# Nanobody replacements against a Comamonadaceae transcriptional regulator

Target, a transcriptional regulator from Comamonadaceae (possibly a single domain): MNLRSYLDLLPHGDIRKFAQRLCISSVYLQQLAARLDGRRPSPGLCRRIERETDGAVTLAELRPEDWMEIWPEIAESQSAAIVPA

Starting nanobody, numbered sequentially along the chain like the target: QVQLQESGGGLVQPGGSLRLSCTASESLSHFLTMGWYRQISGKERELVARITITSGFTDYSDSVKGRFTITRDNTKNTVYLQMNSLKRGDTAVYYCNALFVEDKRLTKIWGQGTQVTVSS

All structures and binding outcomes below were computed, not measured.

## 1. R50->K

The replacement R50->K in CDR2 underperformed the starting design in silico. The arginine had hydrogen-bonded to the backbone of target D54 and lay against D54 and G55, whereas the lysine candidate could not be placed with confidence. Lysine kept the charge, so the broad, flat guanidinium group of arginine probably mattered.

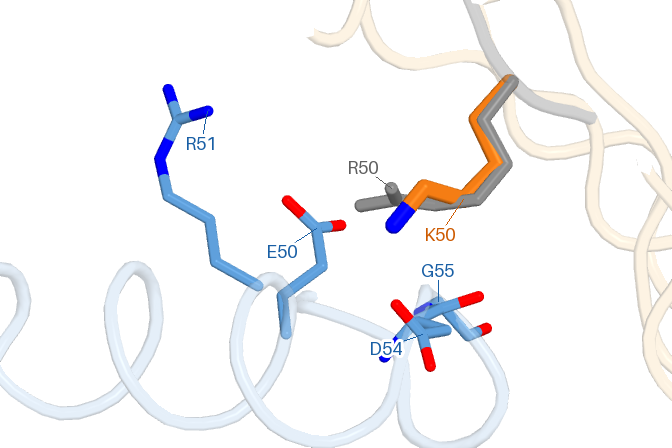
R50->K laid onto the earlier pose near target E50, D54 and G55, with the old side chain gray, the new one orange and target residues blue. Dashes in these pictures mark polar contacts in a single prediction; the description keeps to bonds found in a majority of the models.

## 2. T33->V and R50->K

Combining T33->V in CDR1 with R50->K was expected to give a much weaker binder than the starting design. No reliable pose emerged. Both original side chains had hydrogen-bonded to the backbone of target D54 and touched G55, so disturbing them together may have left that loop poorly held.

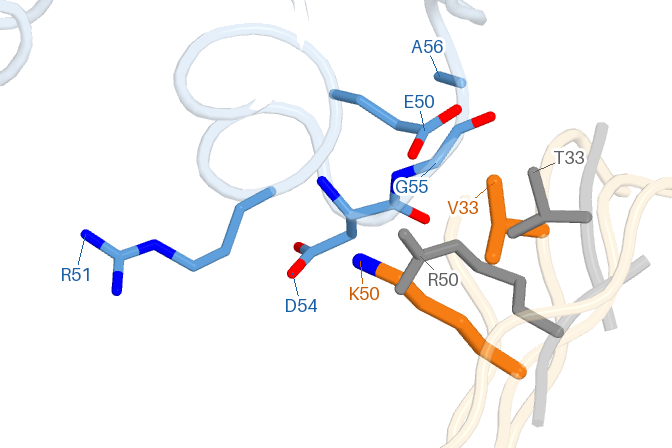
T33->V and R50->K with target E50, R51, D54, G55 and A56.

## 3. V101->A

V101->A in CDR3 was predicted to be harmless but no improvement. Alanine rested against target L9 as valine had, suggesting that a small nonpolar side chain sufficed. The starting design remained the current lead.

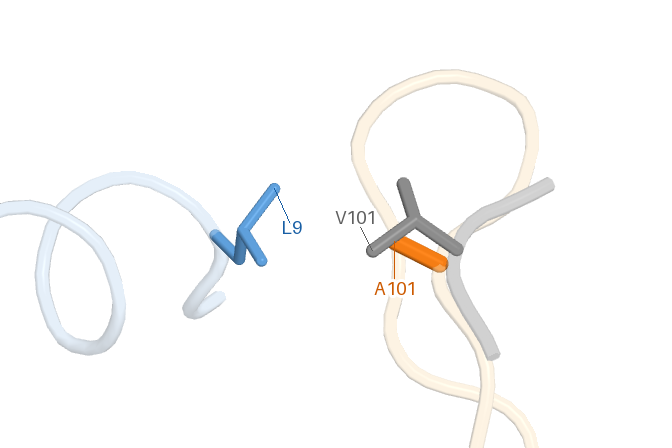
V101->A beside target L9.

## 4. T33->V and T52->N

The candidate pairing T33->V with T52->N in CDR2 came out far ahead in the prediction and became the current lead. Valine gave up threonine's hydrogen bond to target D54 but extended its packing from G55 to A56. Asparagine kept the bond to the target G55 backbone and the contact with target T58, and added a bond to the A56 backbone.

An amide suits exposed backbone, and valine plausibly fitted the small residues of this loop. Neither replacement was tested alone, so the gain belonged to the pair.

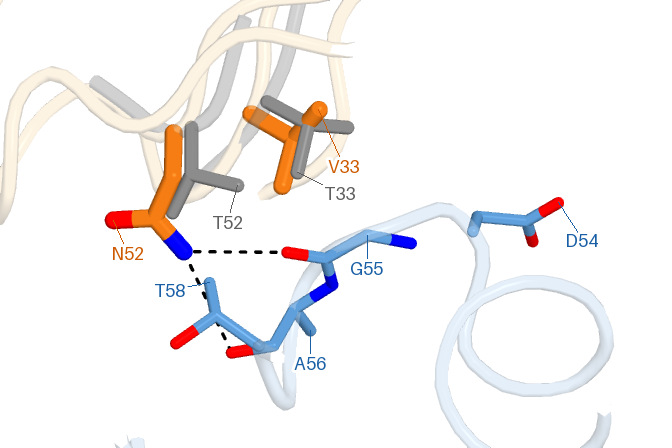
T33->V and T52->N with target D54, G55, A56 and T58.

## 5. R50->K

Made on the new lead, R50->K was again expected to hurt. Arginine had packed against target D54 and G55, but lysine retained only D54. Binder V33 gained contact with D54, while binder T58 lost a hydrogen bond to target Q78. Once more, charge alone seemed insufficient to stand in for arginine.

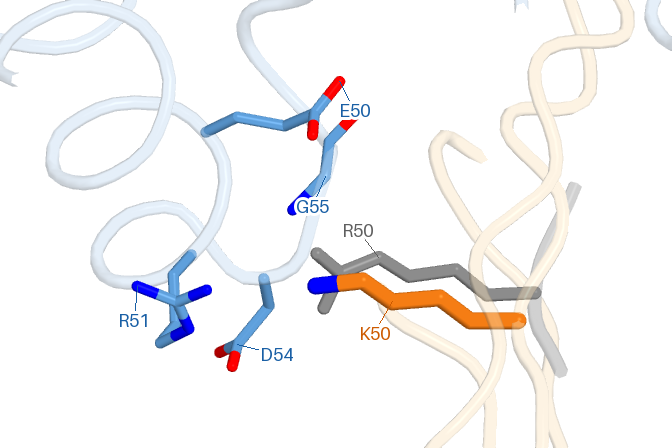
R50->K with target E50, R51, D54 and G55.

## 6. L32->G

L32->G in CDR1 underperformed the current lead by a wide margin in silico. Leucine had only grazed target M1, and glycine made no lasting contact. So small a loss did not explain the result; the leucine may have supported the shape of CDR1, which a flexible glycine could loosen.

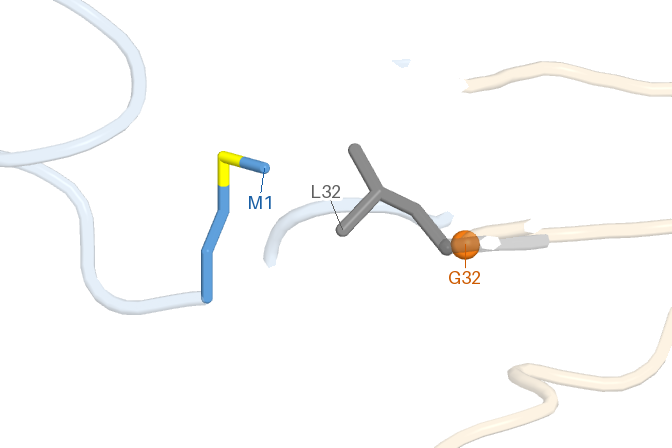
L32->G near target M1.

## 7. L106->Y

The CDR3 replacement L106->Y finished level with the current lead in the prediction and was not retained. Tyrosine kept leucine's contacts with target Y6 and L9, reached M1 and L10, and hydrogen-bonded to the Y6 backbone. Binder V33 also picked up target D54. This largely nonpolar patch accepted an aromatic ring, but the extra contacts brought no predicted advantage.

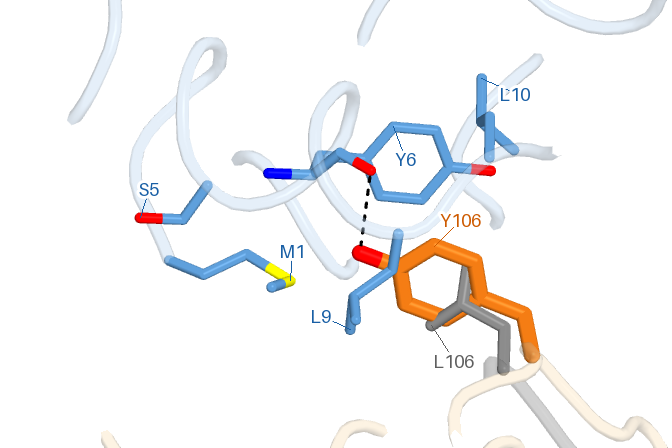
L106->Y with target M1, Y6, L9 and L10.

## 8. G56->Y and L106->R

G56->Y in CDR2 together with L106->R was predicted to be very harmful. The candidate had no dependable pose. Glycine had made only marginal contact with target Q78, while leucine had covered Y6 and L9. Bulk in CDR2, charge on the nonpolar patch, or both could have been responsible.

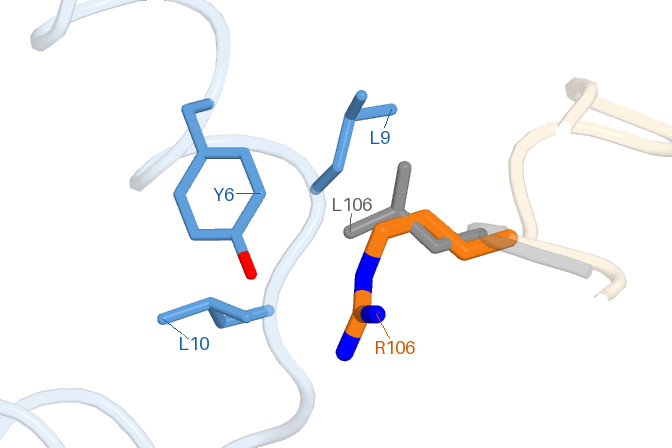
L106->R laid onto the earlier pose beside target Y6, L9 and L10.

## 9. F57->N and K104->V

With F57->N in CDR2 and K104->V in CDR3, the candidate fell far behind the current lead in the prediction. Its placement on the target was uncertain. The phenylalanine had nestled among target T58, L59, A60, W67, I74 and Q78, whereas the lysine had scarcely reached L9. Putting a small polar group in that mostly hydrophobic pocket seemed the likelier cause, although the replacements were not separated.

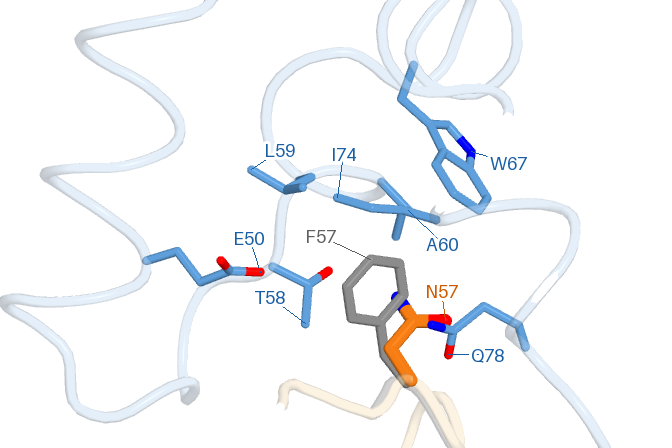
F57->N laid onto the earlier pose among target T58, L59, A60, W67, I74 and Q78.

## 10. D59->N

D59->N in CDR2 outperformed the current lead in silico and was carried forward. The aspartate had placed a negative charge close to target E50. Asparagine, similar in size but neutral, hydrogen-bonded to E50 instead, apparently turning a repulsion into an attraction.

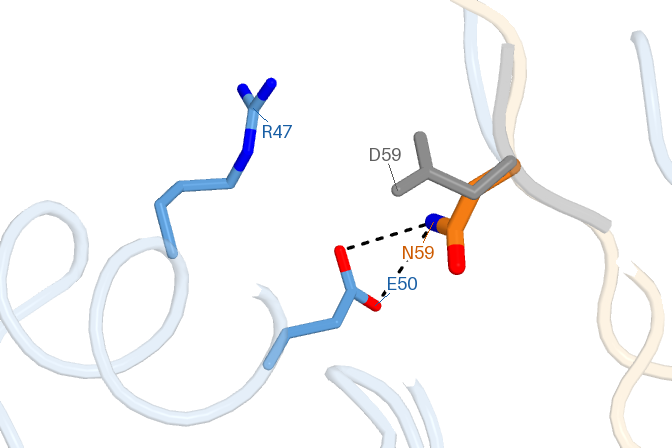
D59->N with target R47 and E50.

## 11. L99->K

L99->K in CDR3 was expected to weaken binding. Leucine had lightly brushed target T53, D54 and A56; lysine packed against D54 but formed no salt bridge. The contacts offered no clear explanation, though partly burying an unpaired charge could have been costly.

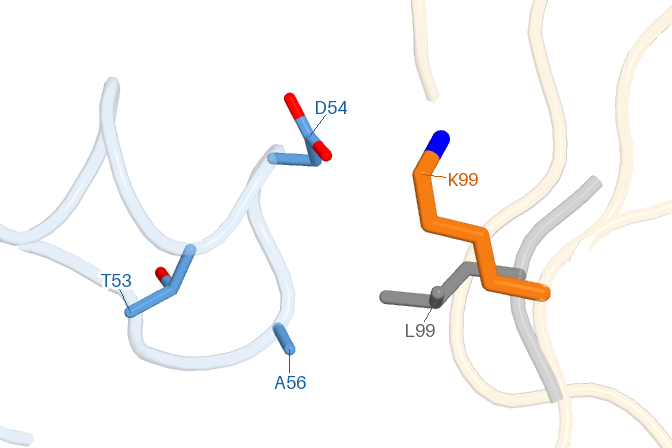
L99->K near target T53, D54 and A56.

## 12. F57->S

The F57->S candidate came out behind the current lead in the prediction. Serine touched and hydrogen-bonded to target Q78 but abandoned the rest of the pocket, including W67 and I74. Neighboring binder T58 also lost its hydrogen bonds to Q78. The new polar contact evidently did not make up for these losses.

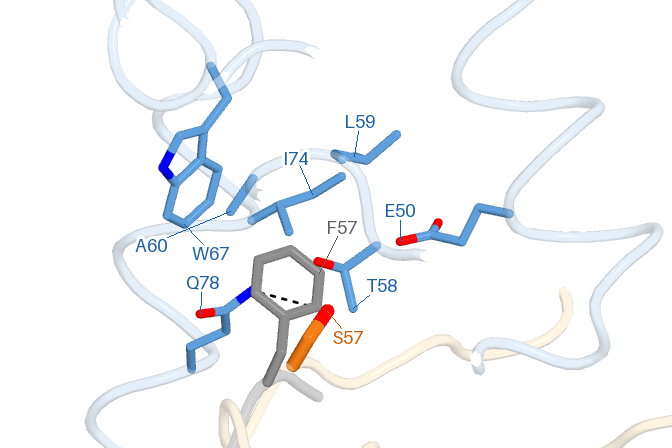
F57->S with target L59, A60, W67, I74 and Q78.

## 13. R50->G and F57->W

R50->G combined with F57->W was expected to make a far weaker binder. Arginine, which in this lead bonded to the target E50 backbone and packed against D54 and G55, gave way to a glycine with no persistent contact. Tryptophan kept most of the pocket and hydrogen-bonded to E50, but lost A60.

The pose shifted, separating binder N52 from target T58 and breaking the bond from binder N59 to target E50. The missing arginine, the larger ring or both may have driven the movement.

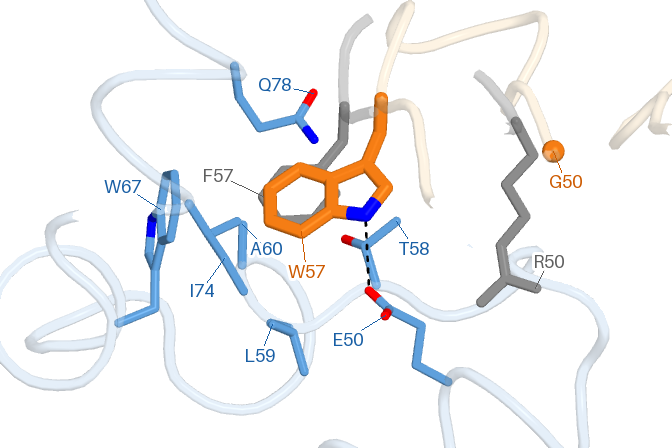
R50->G and F57->W with target E50, T58, L59, W67 and I74.

## 14. T58->M

Binder T58->M in CDR2 was predicted to be helpful, and this candidate became the current lead. Methionine kept the hydrogen bond from the binder backbone to target Q78 and traded threonine's other bond for packing against Q78 and A81. The longer nonpolar side chain probably gained more by covering this surface than the polar contact had provided.

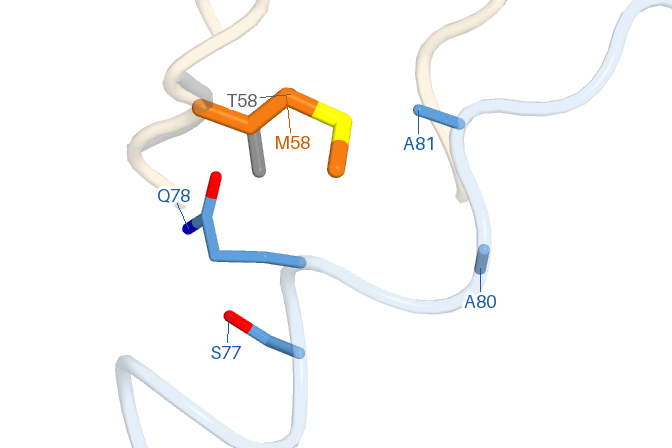
Binder T58->M with target S77, Q78, A80 and A81.

## 15. L106->D

L106->D strongly underperformed the current lead in silico. Leucine's packing against target Y6 and L9 gave way to a complex with no trustworthy pose. A short, charged carboxylate was probably a poor match for a patch that had accepted both leucine and tyrosine.

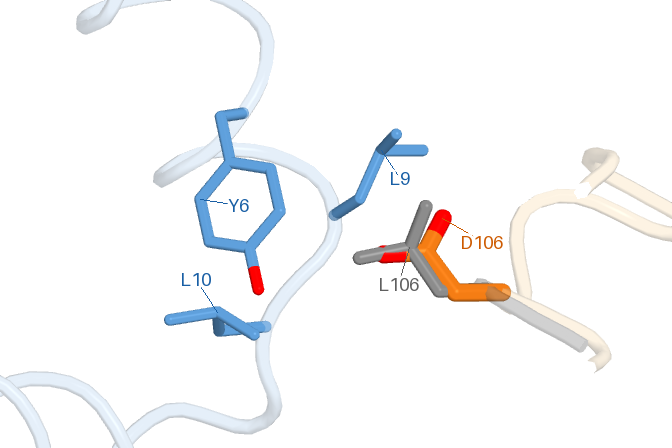
L106->D laid onto the earlier pose beside target Y6, L9 and L10.

## 16. F57->M

F57->M was expected to hurt binding relative to the current lead. Methionine still touched target T58, A60, W67 and Q78 but missed L59 and I74, and binder framework residue Y60 lost contact with target S77. Hydrophobicity alone appeared insufficient, since the slimmer, flexible chain filled the pocket less completely than the ring.

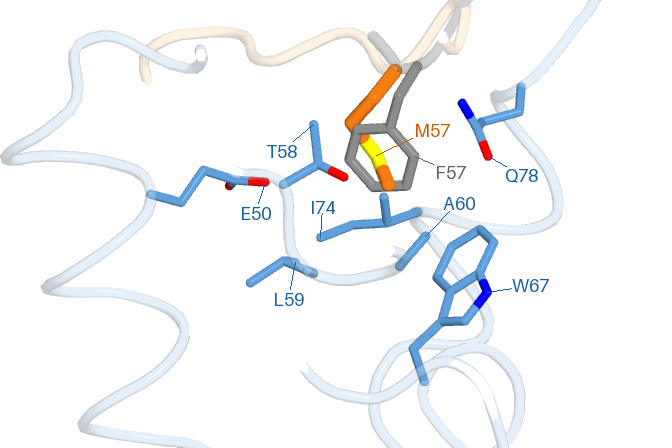
F57->M with target T58, L59, A60, W67, I74 and Q78.

## Final design and target preferences

The best design was candidate 14, carrying T33->V, T52->N, T58->M and D59->N. It far outperformed the starting nanobody in silico, and its interface was predicted with confidence.

Final sequence: QVQLQESGGGLVQPGGSLRLSCTASESLSHFLVMGWYRQISGKERELVARINITSGFMNYSDSVKGRFTITRDNTKNTVYLQMNSLKRGDTAVYYCNALFVEDKRLTKIWGQGTQVTVSS

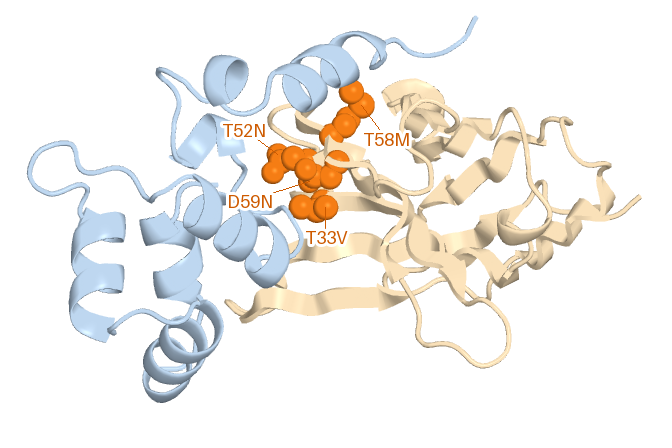
The whole final complex, with the target pale blue, the binder pale orange and side chains differing from the start as orange spheres.

The predictions favored an interface centered on CDR2. Phenylalanine at binder position 57 best suited the pocket around target L59, W67 and I74. The target loop from D54 to A56 favored binder R50 with the V33 and N52 pair, and binder K108, never varied, formed a salt bridge with D54. A neutral amide was preferred at binder position 59, facing target E50, and methionine at 58, against target Q78 and A81. The patch at target Y6 and L9 accepted leucine or tyrosine at binder position 106 and valine or alanine at 101.

The predictions argued against a negative charge at binder position 59 or 106, smaller or more flexible side chains at 57, lysine at 50 or 99, and glycine at 32.